# Mutating a nanobody against ribonuclease P protein component 1

Target, ribonuclease P protein component 1: MITPQNILRHELTGLDVRVEQAQNQYLNGISGLVVRETRHMVFVKTGTGVKKVAKKGVIFRFTLPSGKRVDVTGAVLDMAPEKRINMRIKR

Starting binder, a 125-residue nanobody: QVQLQESGGGLVQAGGSLRLSCAASGHTLNNYWRGWFRQAPGKEREFVGAINSAGTIRSYADSVKDRFTISRDNAKNTVYLEMNNLKPEDTAVYYCAALLENVGIEFEANNIDYWGQGTQVTVSS

The predicted pose of the binder on its target:
Amino acid sequence: MITPQNILRHELTGLDVRVEQAQNQYLNGISGLVVRETRHMVFVKTGTGVKKVAKKGVIFRFTLPSGKRVDVTGAVLDMAPEKRINMRIKR
Amino acid sequence: QVQLQESGGGLVQAGGSLRLSCAASGHTLNNYWRGWFRQAPGKEREFVGAINSAGTIRSYADSVKDRFTISRDNAKNTVYLEMNNLKPEDTAVYYCAALLENVGIEFEANNIDYWGQGTQVTVSS
């Protein structure tokens, strides 16, 4: 079950997302469903089509199944999804 | 002995703003989730918001989203809650809380390691 505490180790596909703050102002306010994630990009299905959003320079707001809103600094997501999900706890 | 001390509470008119602070003493809580709960008279203590150790993840209860912002200053061992567009239903005692960061442990009242004493926020109409 995805939580604010484990979100970095969870796949993002299927989550509702909004771009809350972006260095590229034209990305601000993009919202929809995460349909794909790559090493550097999040793909968001919006009412007008699928938008490609770079992870760096963005703060994402995810809405979790619990109803909680979670703001995540996109730079911490900027790696291959399979690598991020399989990160080991620091030892 | 770790102690958490809230400040910044008070009386404010509906639509107003307040900024709460929570300073920790005893030792640093830099590896902790820090956050806030609130308790209105006759109600259960409820989650408000929390921020992870690095300040890169911030979570909020559905009831306060878009109106409240949580931040932290690890150099001062302090967490802040900026409350805007306050409503009478925000009236409560606000408690700061700290939980040692662990991906498998949710920031929930039953898991909290340290609690503050609470500060009263009253929103009048």
């Amino acid at each position: 079950m995805i939580t604010p505490q484990n979100i970095l180790r969870h796949e993002l596909t299927g989550l509702d997302v909004r771009v809350e703050q972006a260095q590229n102002q034209y990305l601000n306010g993009i919202s929809g469903l995460v349909v794909r994630e790559t090493r550097h990009m999040v793909f968001v299905k919006t009412g007008t089509g699928v938008k490609k959003v770079a992870k760096k320079g963005v703060i994402f707001r995810f809405t979790l199944p619990s109803g909680k809103r979670v703001d995540v600094t996109g730079a911490v997501l900027d790696m291959a999804p399979e690598k991020r999900i399989n990160m080991r706890i620091k030892r | 002995q770790v102690q958490l001390q809230e400040s910044g509470g008070g009386l404010v008119q509906a639509g107003g703003s307040l900024r709460l602070s929570c300073a920790a003493s005893g030792h640093t809580l830099n590896n902790y989730w820090r956050g806030w709960f609130r308790q209105a008279p006759g109600k259960e203590r409820e989650f408000v918001g929390a921020i992870n150790s690095a300040g890169t993840i911030r979570s909020y209860a559905d009831s306060v989203k878009d109106r409240f912002t949580i931040s932290r200053d690890n150099a001062k061992n302090t967490v802040y809650l900026e409350m805007n567009n306050l409503k009478p239903e925000d009236t409560a005692v606000y408690y700061c809380a700290a939980l040692l960061e662990n991906v498998g442990i949710e920031f929930e009242a039953n898991n909290i390691d340290y609690w503050g004493q609470g500060t009263q926020v009253t929103v009048s109409s």

Both chains are numbered sequentially, without an antibody numbering scheme. The site combined the target's N-terminal loop, T3 to L8, with strand residues R61 and K68 to T73, helical V76 and loop residue K90. The binder's CDR2 ran alongside the strand, its T56 and R58 forming backbone hydrogen bonds with target T73 and D71, and framework Y60 continued the pairing with target R69. CDR3 and W33 of CDR1 lay against the N-terminal loop.

All structures and outcomes here are computed predictions, untested by experiment. Each mutant was made from the best design so far and compared with it.

## T56S and R58N

Together, these CDR2 mutations were predicted to leave the binder holding the target much less tightly. Both backbone hydrogen bonds survived, but serine, lacking threonine's methyl group, lost the packing against target T73. That may have contributed, although the two mutations could not be separated.

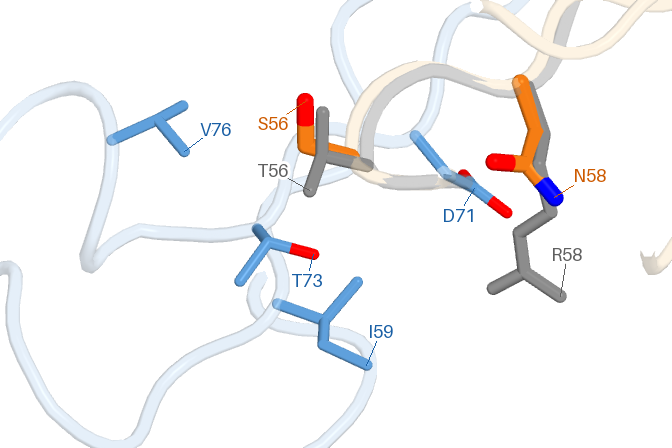
T56S and R58N near target I59, D71, T73 and V76, with old side chains gray, new ones orange and target residues blue. Here and below, any dashes link polar atoms that lie close in one sampled model; the discussion ignores those that don't recur across predictions.

## L99R

The model counted L99R, in CDR3, as a gain for binding, and it was kept. Neither leucine nor arginine touched the target steadily, and binder F107 lost its backbone hydrogen bond to target Q5. The contacts did not explain the improvement.

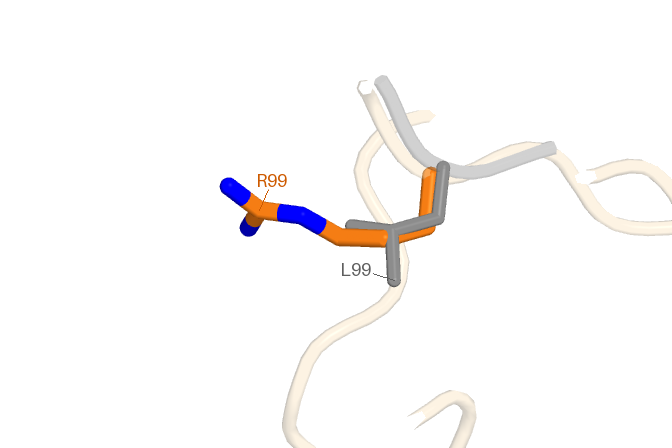
L99R, with no target residue close enough to be drawn.

## V103P

Under V103P, predicted binding was about the same, and the mutation was not kept. This CDR3 valine had rested against target Q5, N6 and I89, whereas proline met N6 and R9. The loop apparently tolerated a rigid residue here.

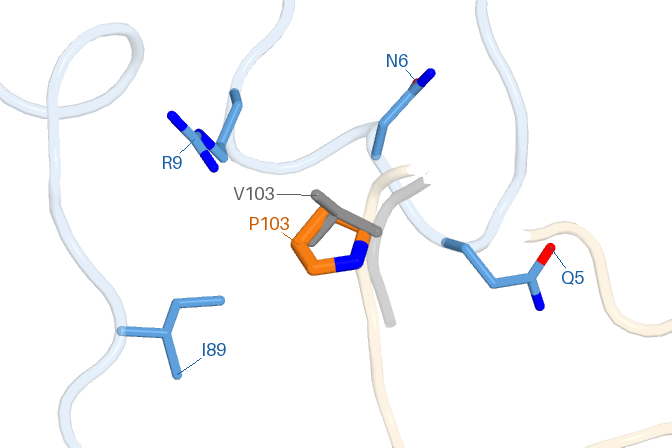
V103P with target Q5, N6, R9 and I89.

## V103Y

V103Y was expected to leave the binder holding about as tightly, so valine stayed. Tyrosine reached target N6, R9 and I89 and hydrogen-bonded to R9. Since even this bond brought no advantage, position 103 seemed to contribute little.

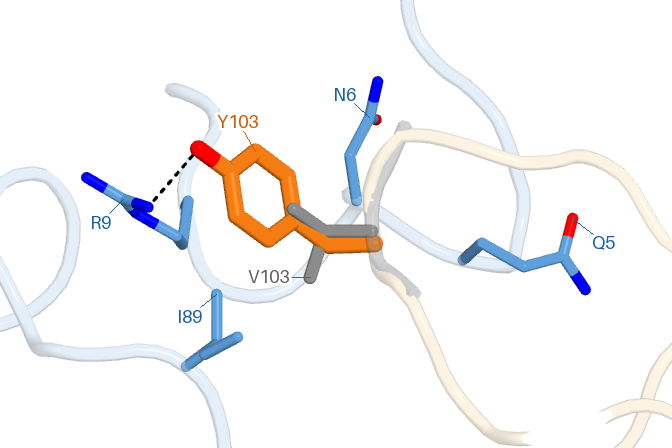
V103Y with target Q5, N6, R9 and I89.

## S59L and I105N

This pair, in CDR2 and CDR3 respectively, was a large predicted loss. Leucine added target V70 to serine's contact with P4, while residue 105 only grazed target Q5 in either form. Binder Y60 and D66 lost their hold on target R69, and binder K65 came near the like charges of target R61 and R69. A new salt bridge from binder E106 to target K68 evidently did not compensate.

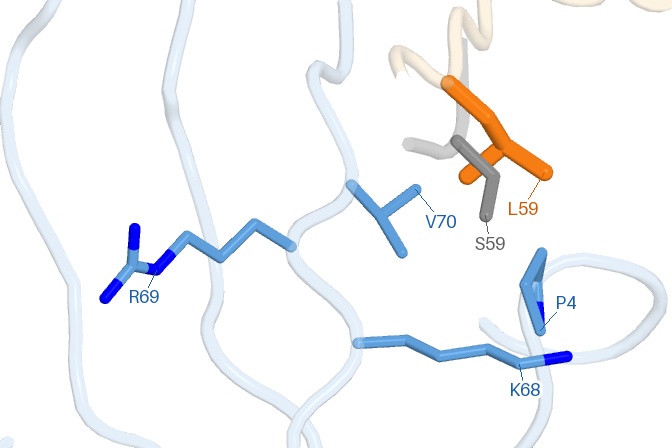
S59L with target P4, K68, R69 and V70.

## R58F

Under R58F, computed binding was essentially unaffected, and arginine stayed. Phenylalanine preserved the backbone hydrogen bond to target D71 and leaned against that residue, suggesting that the main chain mattered more here than the charge. Binder Y60 and D66 again released target R69, so that change alone was unlikely to explain the previous loss.

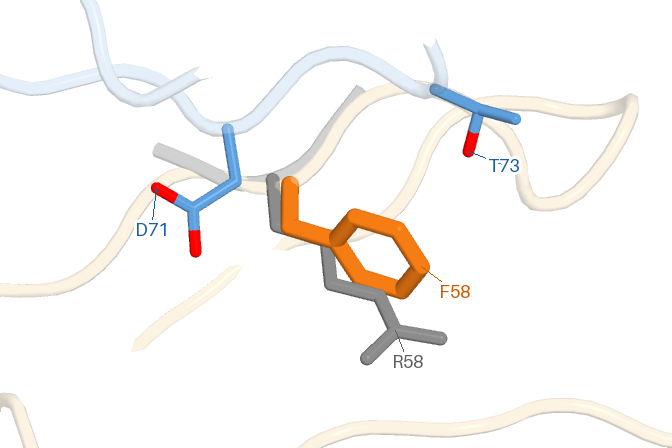
R58F with target D71 and T73.

## S59Y and F107L

These mutations were predicted to tighten binding, and both were carried forward. Where serine had met only target P4, tyrosine spanned P4, K68 and V70 and hydrogen-bonded to Q5. Its ring offered a broad nonpolar face with a polar tip, plausibly suited to bridging loop and strand. Binder G104 also gained a backbone hydrogen bond to target T3. CDR3 residue 107 merely brushed target Q5 before and after, so tyrosine was the likelier contributor, though it was not tested alone.

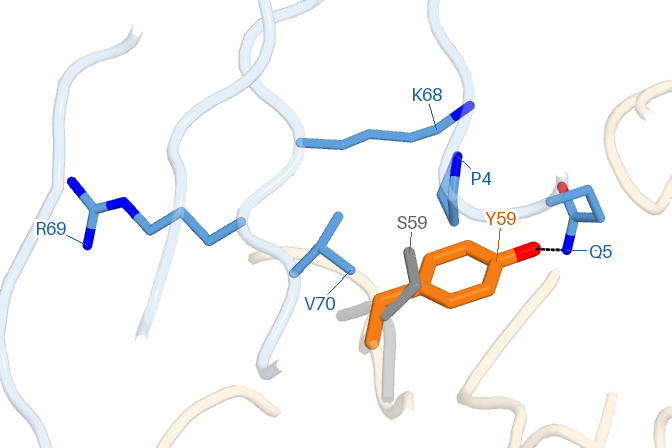
S59Y with target P4, Q5, K68, R69 and V70.

## G55L and E106H

The model treated G55L with E106H as a large loss. In CDR3, glutamate had formed a salt bridge with target K68; histidine, usually uncharged, gave this up and lay against target T3. CDR2 residue 55 remained marginal to the interface, but neighboring T56 lost a hydrogen bond to target T73. Either mutation could have been responsible.

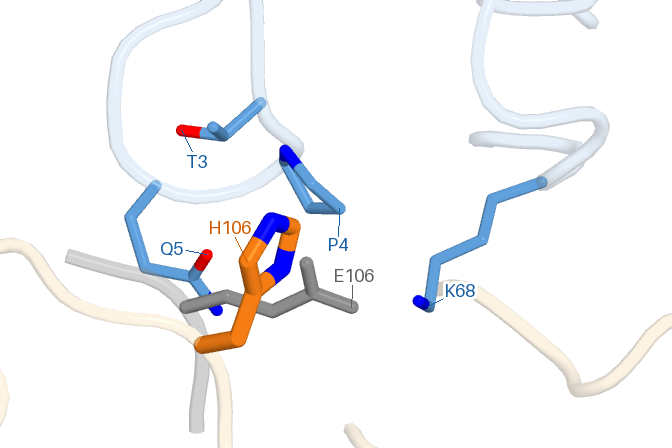
E106H with target T3, P4, Q5 and K68.

## L107I

Under L107I, predicted binding hardly changed, and leucine was retained. Isoleucine sat more closely against target Q5, but these similarly sized hydrophobic residues appeared interchangeable.

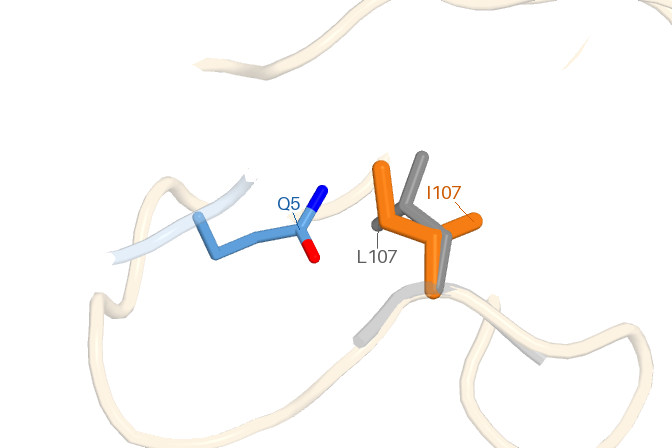
L107I with target Q5.

## Y59I and E106D

This mutant was expected to bind much less tightly. Isoleucine retained only target P4 among tyrosine's partners, and aspartate, with glutamate's charge but a shorter reach, lost the salt bridge to target K68. Binder W33 and G104 also lost contacts with the target's N-terminal loop. Shortening both side chains probably loosened the whole patch.

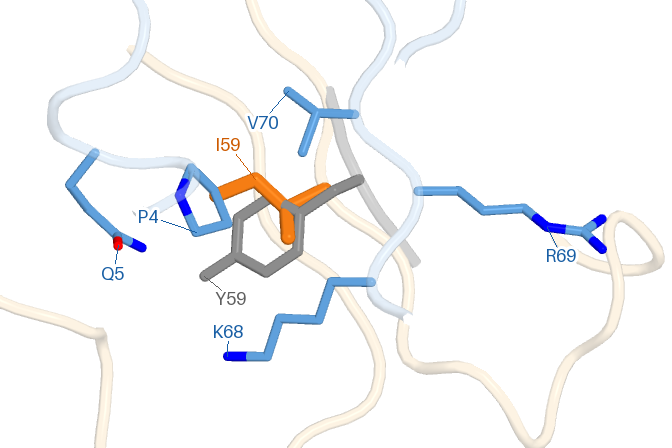
Y59I with target P4, Q5, K68, R69 and V70.

## G55F and L107S

G55F with L107S amounted to a large computed loss. Phenylalanine, like glycine, scarcely reached target T73, and serine made no steady contact. The damage appeared elsewhere: binder W33 left target P4, and binder T56 and G104 lost hydrogen bonds to target T3 and T73, G104 to the former and T56 to the latter. One or both mutations may have altered loop shape.

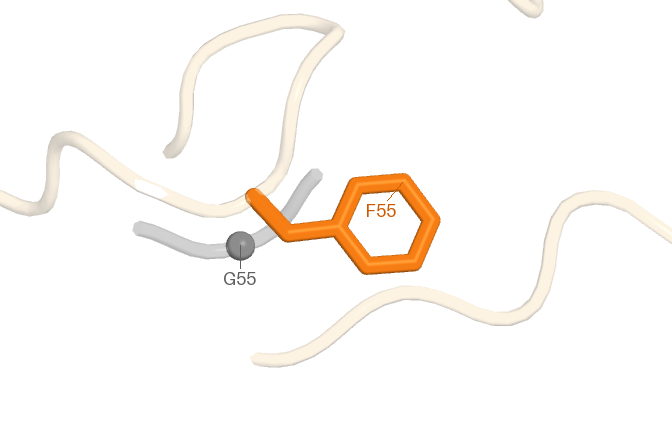
G55F, with no target residue close enough to be drawn.

## I57V and V103S

Under I57V and V103S, predicted binding was better, and both were kept. In CDR2, isoleucine had been touching only target L8, whereas valine nestled among I7, L8 and V72. The smaller side chain may have fitted this hydrophobic patch more neatly. Residue 103 only skimmed target Q5 before and after, while binder Y59 settled against Q5 and binder L107 gained a backbone hydrogen bond to it. Neither mutation was isolated.

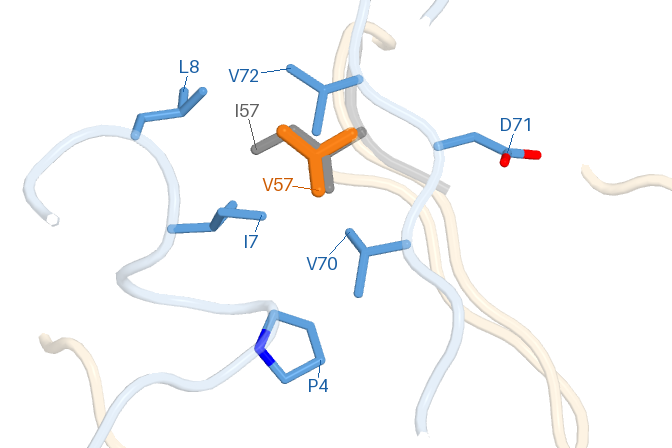
I57V with target P4, I7, L8, V70, D71 and V72.

## G55Q and Y59F

The pair was predicted to weaken binding greatly. Phenylalanine still covered target P4, Q5 and V70, but lost the K68 contact and, having no hydroxyl, the hydrogen bond to Q5. Glutamine gained nothing at target T73. The result suggested a role for the hydroxyl, although replacing the flexible glycine might also have been costly.

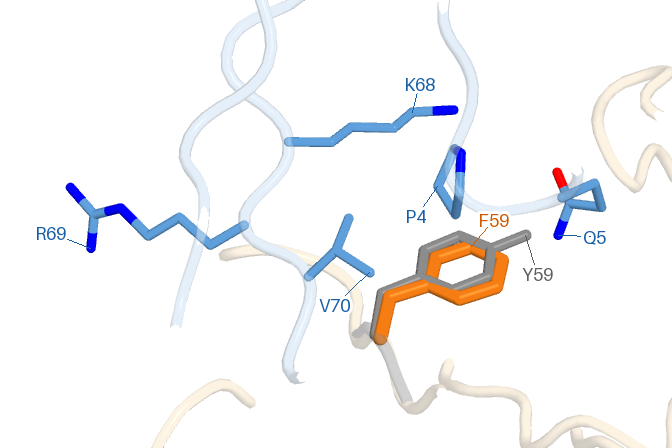
Y59F with target P4, Q5, K68, R69 and V70.

## Y59H and I105P

In the model, Y59H with I105P was a large loss for binding. The smaller histidine ring retained target P4 and V70 but no longer engaged Q5 or K68. Residue 105 stayed peripheral, though proline may have constrained CDR3 and shared the responsibility.

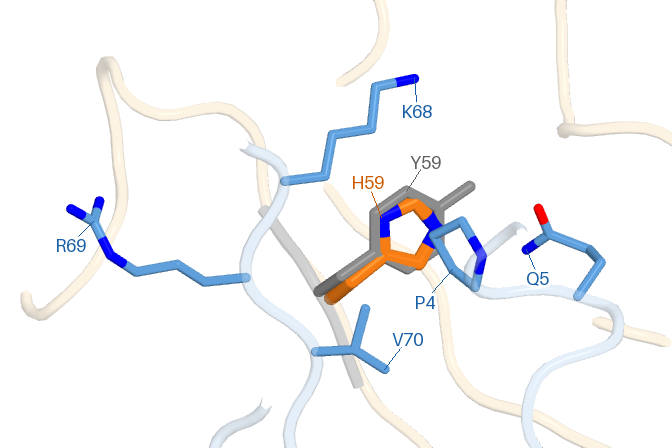
Y59H with target P4, Q5, K68, R69 and V70.

## L107R

Under L107R, predicted binding was far worse. Arginine made no steady contact, and the position's backbone hydrogen bond to target Q5 vanished. Binder G104, E106 and Y59 also lost contacts with target T3, P4 and Q5, respectively. Together with the leucine, isoleucine and serine variants, this suggested that a hydrophobic residue here supported CDR3 against the target.

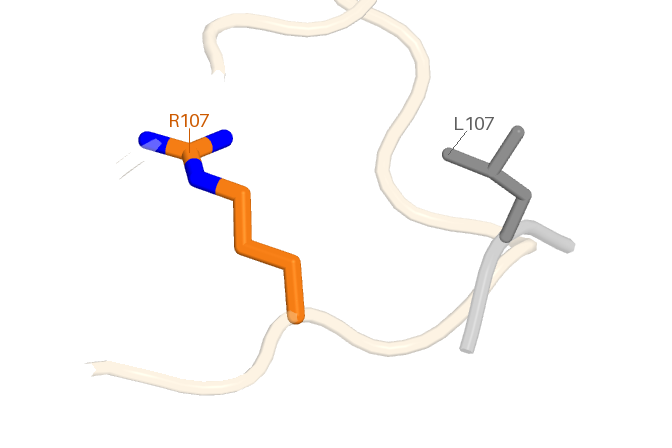
L107R, with the old binder laid onto the new pose and no target residue close enough to be drawn.

## G104Q

G104Q was expected to leave binding about as tight, and was not kept. Glutamine lost glycine's backbone hydrogen bond to target T3, and binder Y59 eased away from target Q5. Those contacts therefore seemed dispensable.

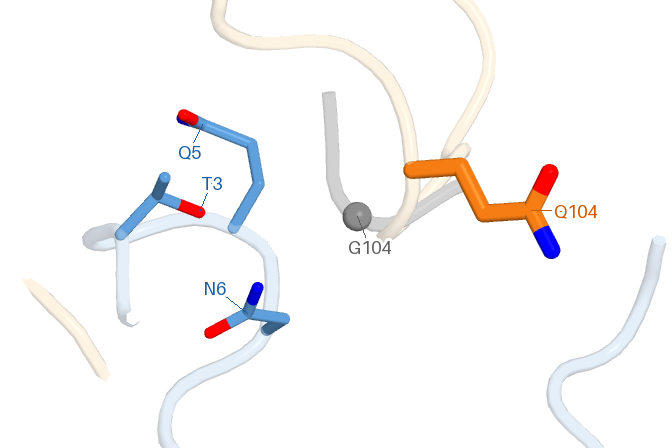
G104Q with target T3, Q5 and N6.

## What the target favored

The best design overall carried I57V, S59Y, L99R, V103S and F107L. It was predicted to bind far better than the starting nanobody, with a confidently modelled interface.

Final sequence: QVQLQESGGGLVQAGGSLRLSCAASGHTLNNYWRGWFRQAPGKEREFVGAINSAGTVRYYADSVKDRFTISRDNAKNTVYLEMNNLKPEDTAVYYCAARLENSGIELEANNIDYWGQGTQVTVSS

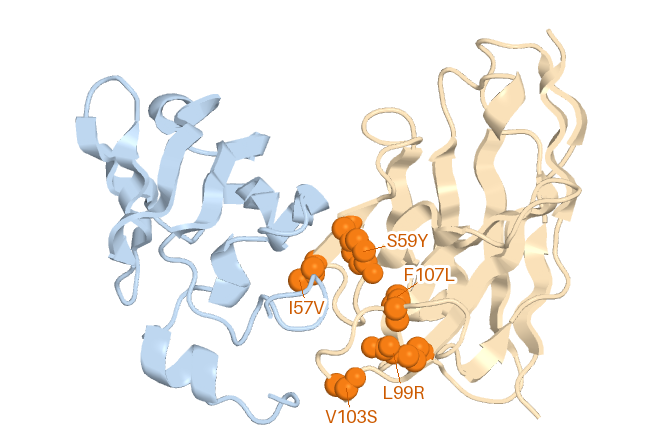
The final complex, with the target pale blue, the binder pale orange and side chains differing from the start as orange spheres.

The predictions favored a CDR2 that paired its backbone with target D71 and T73, with threonine at binder position 56 and a compact hydrophobic residue at 57 facing target I7, L8 and V72. Tyrosine at binder 59 linked target P4 and Q5 to K68 and V70, while binder W33 also covered P4 and Q5. In CDR3, they favored glutamate at 106, long enough to reach target K68, a hydrophobic residue at 107 and, for unexplained reasons, arginine at 99. Binder position 103 tolerated varied side chains, 58 accepted phenylalanine and 104 accepted glutamine.

The clearest thing to avoid was arginine at binder 107. Replacing binder G55, T56, Y59, I105 or E106 also accompanied large predicted losses, but always in double mutants, which left each position's share uncertain.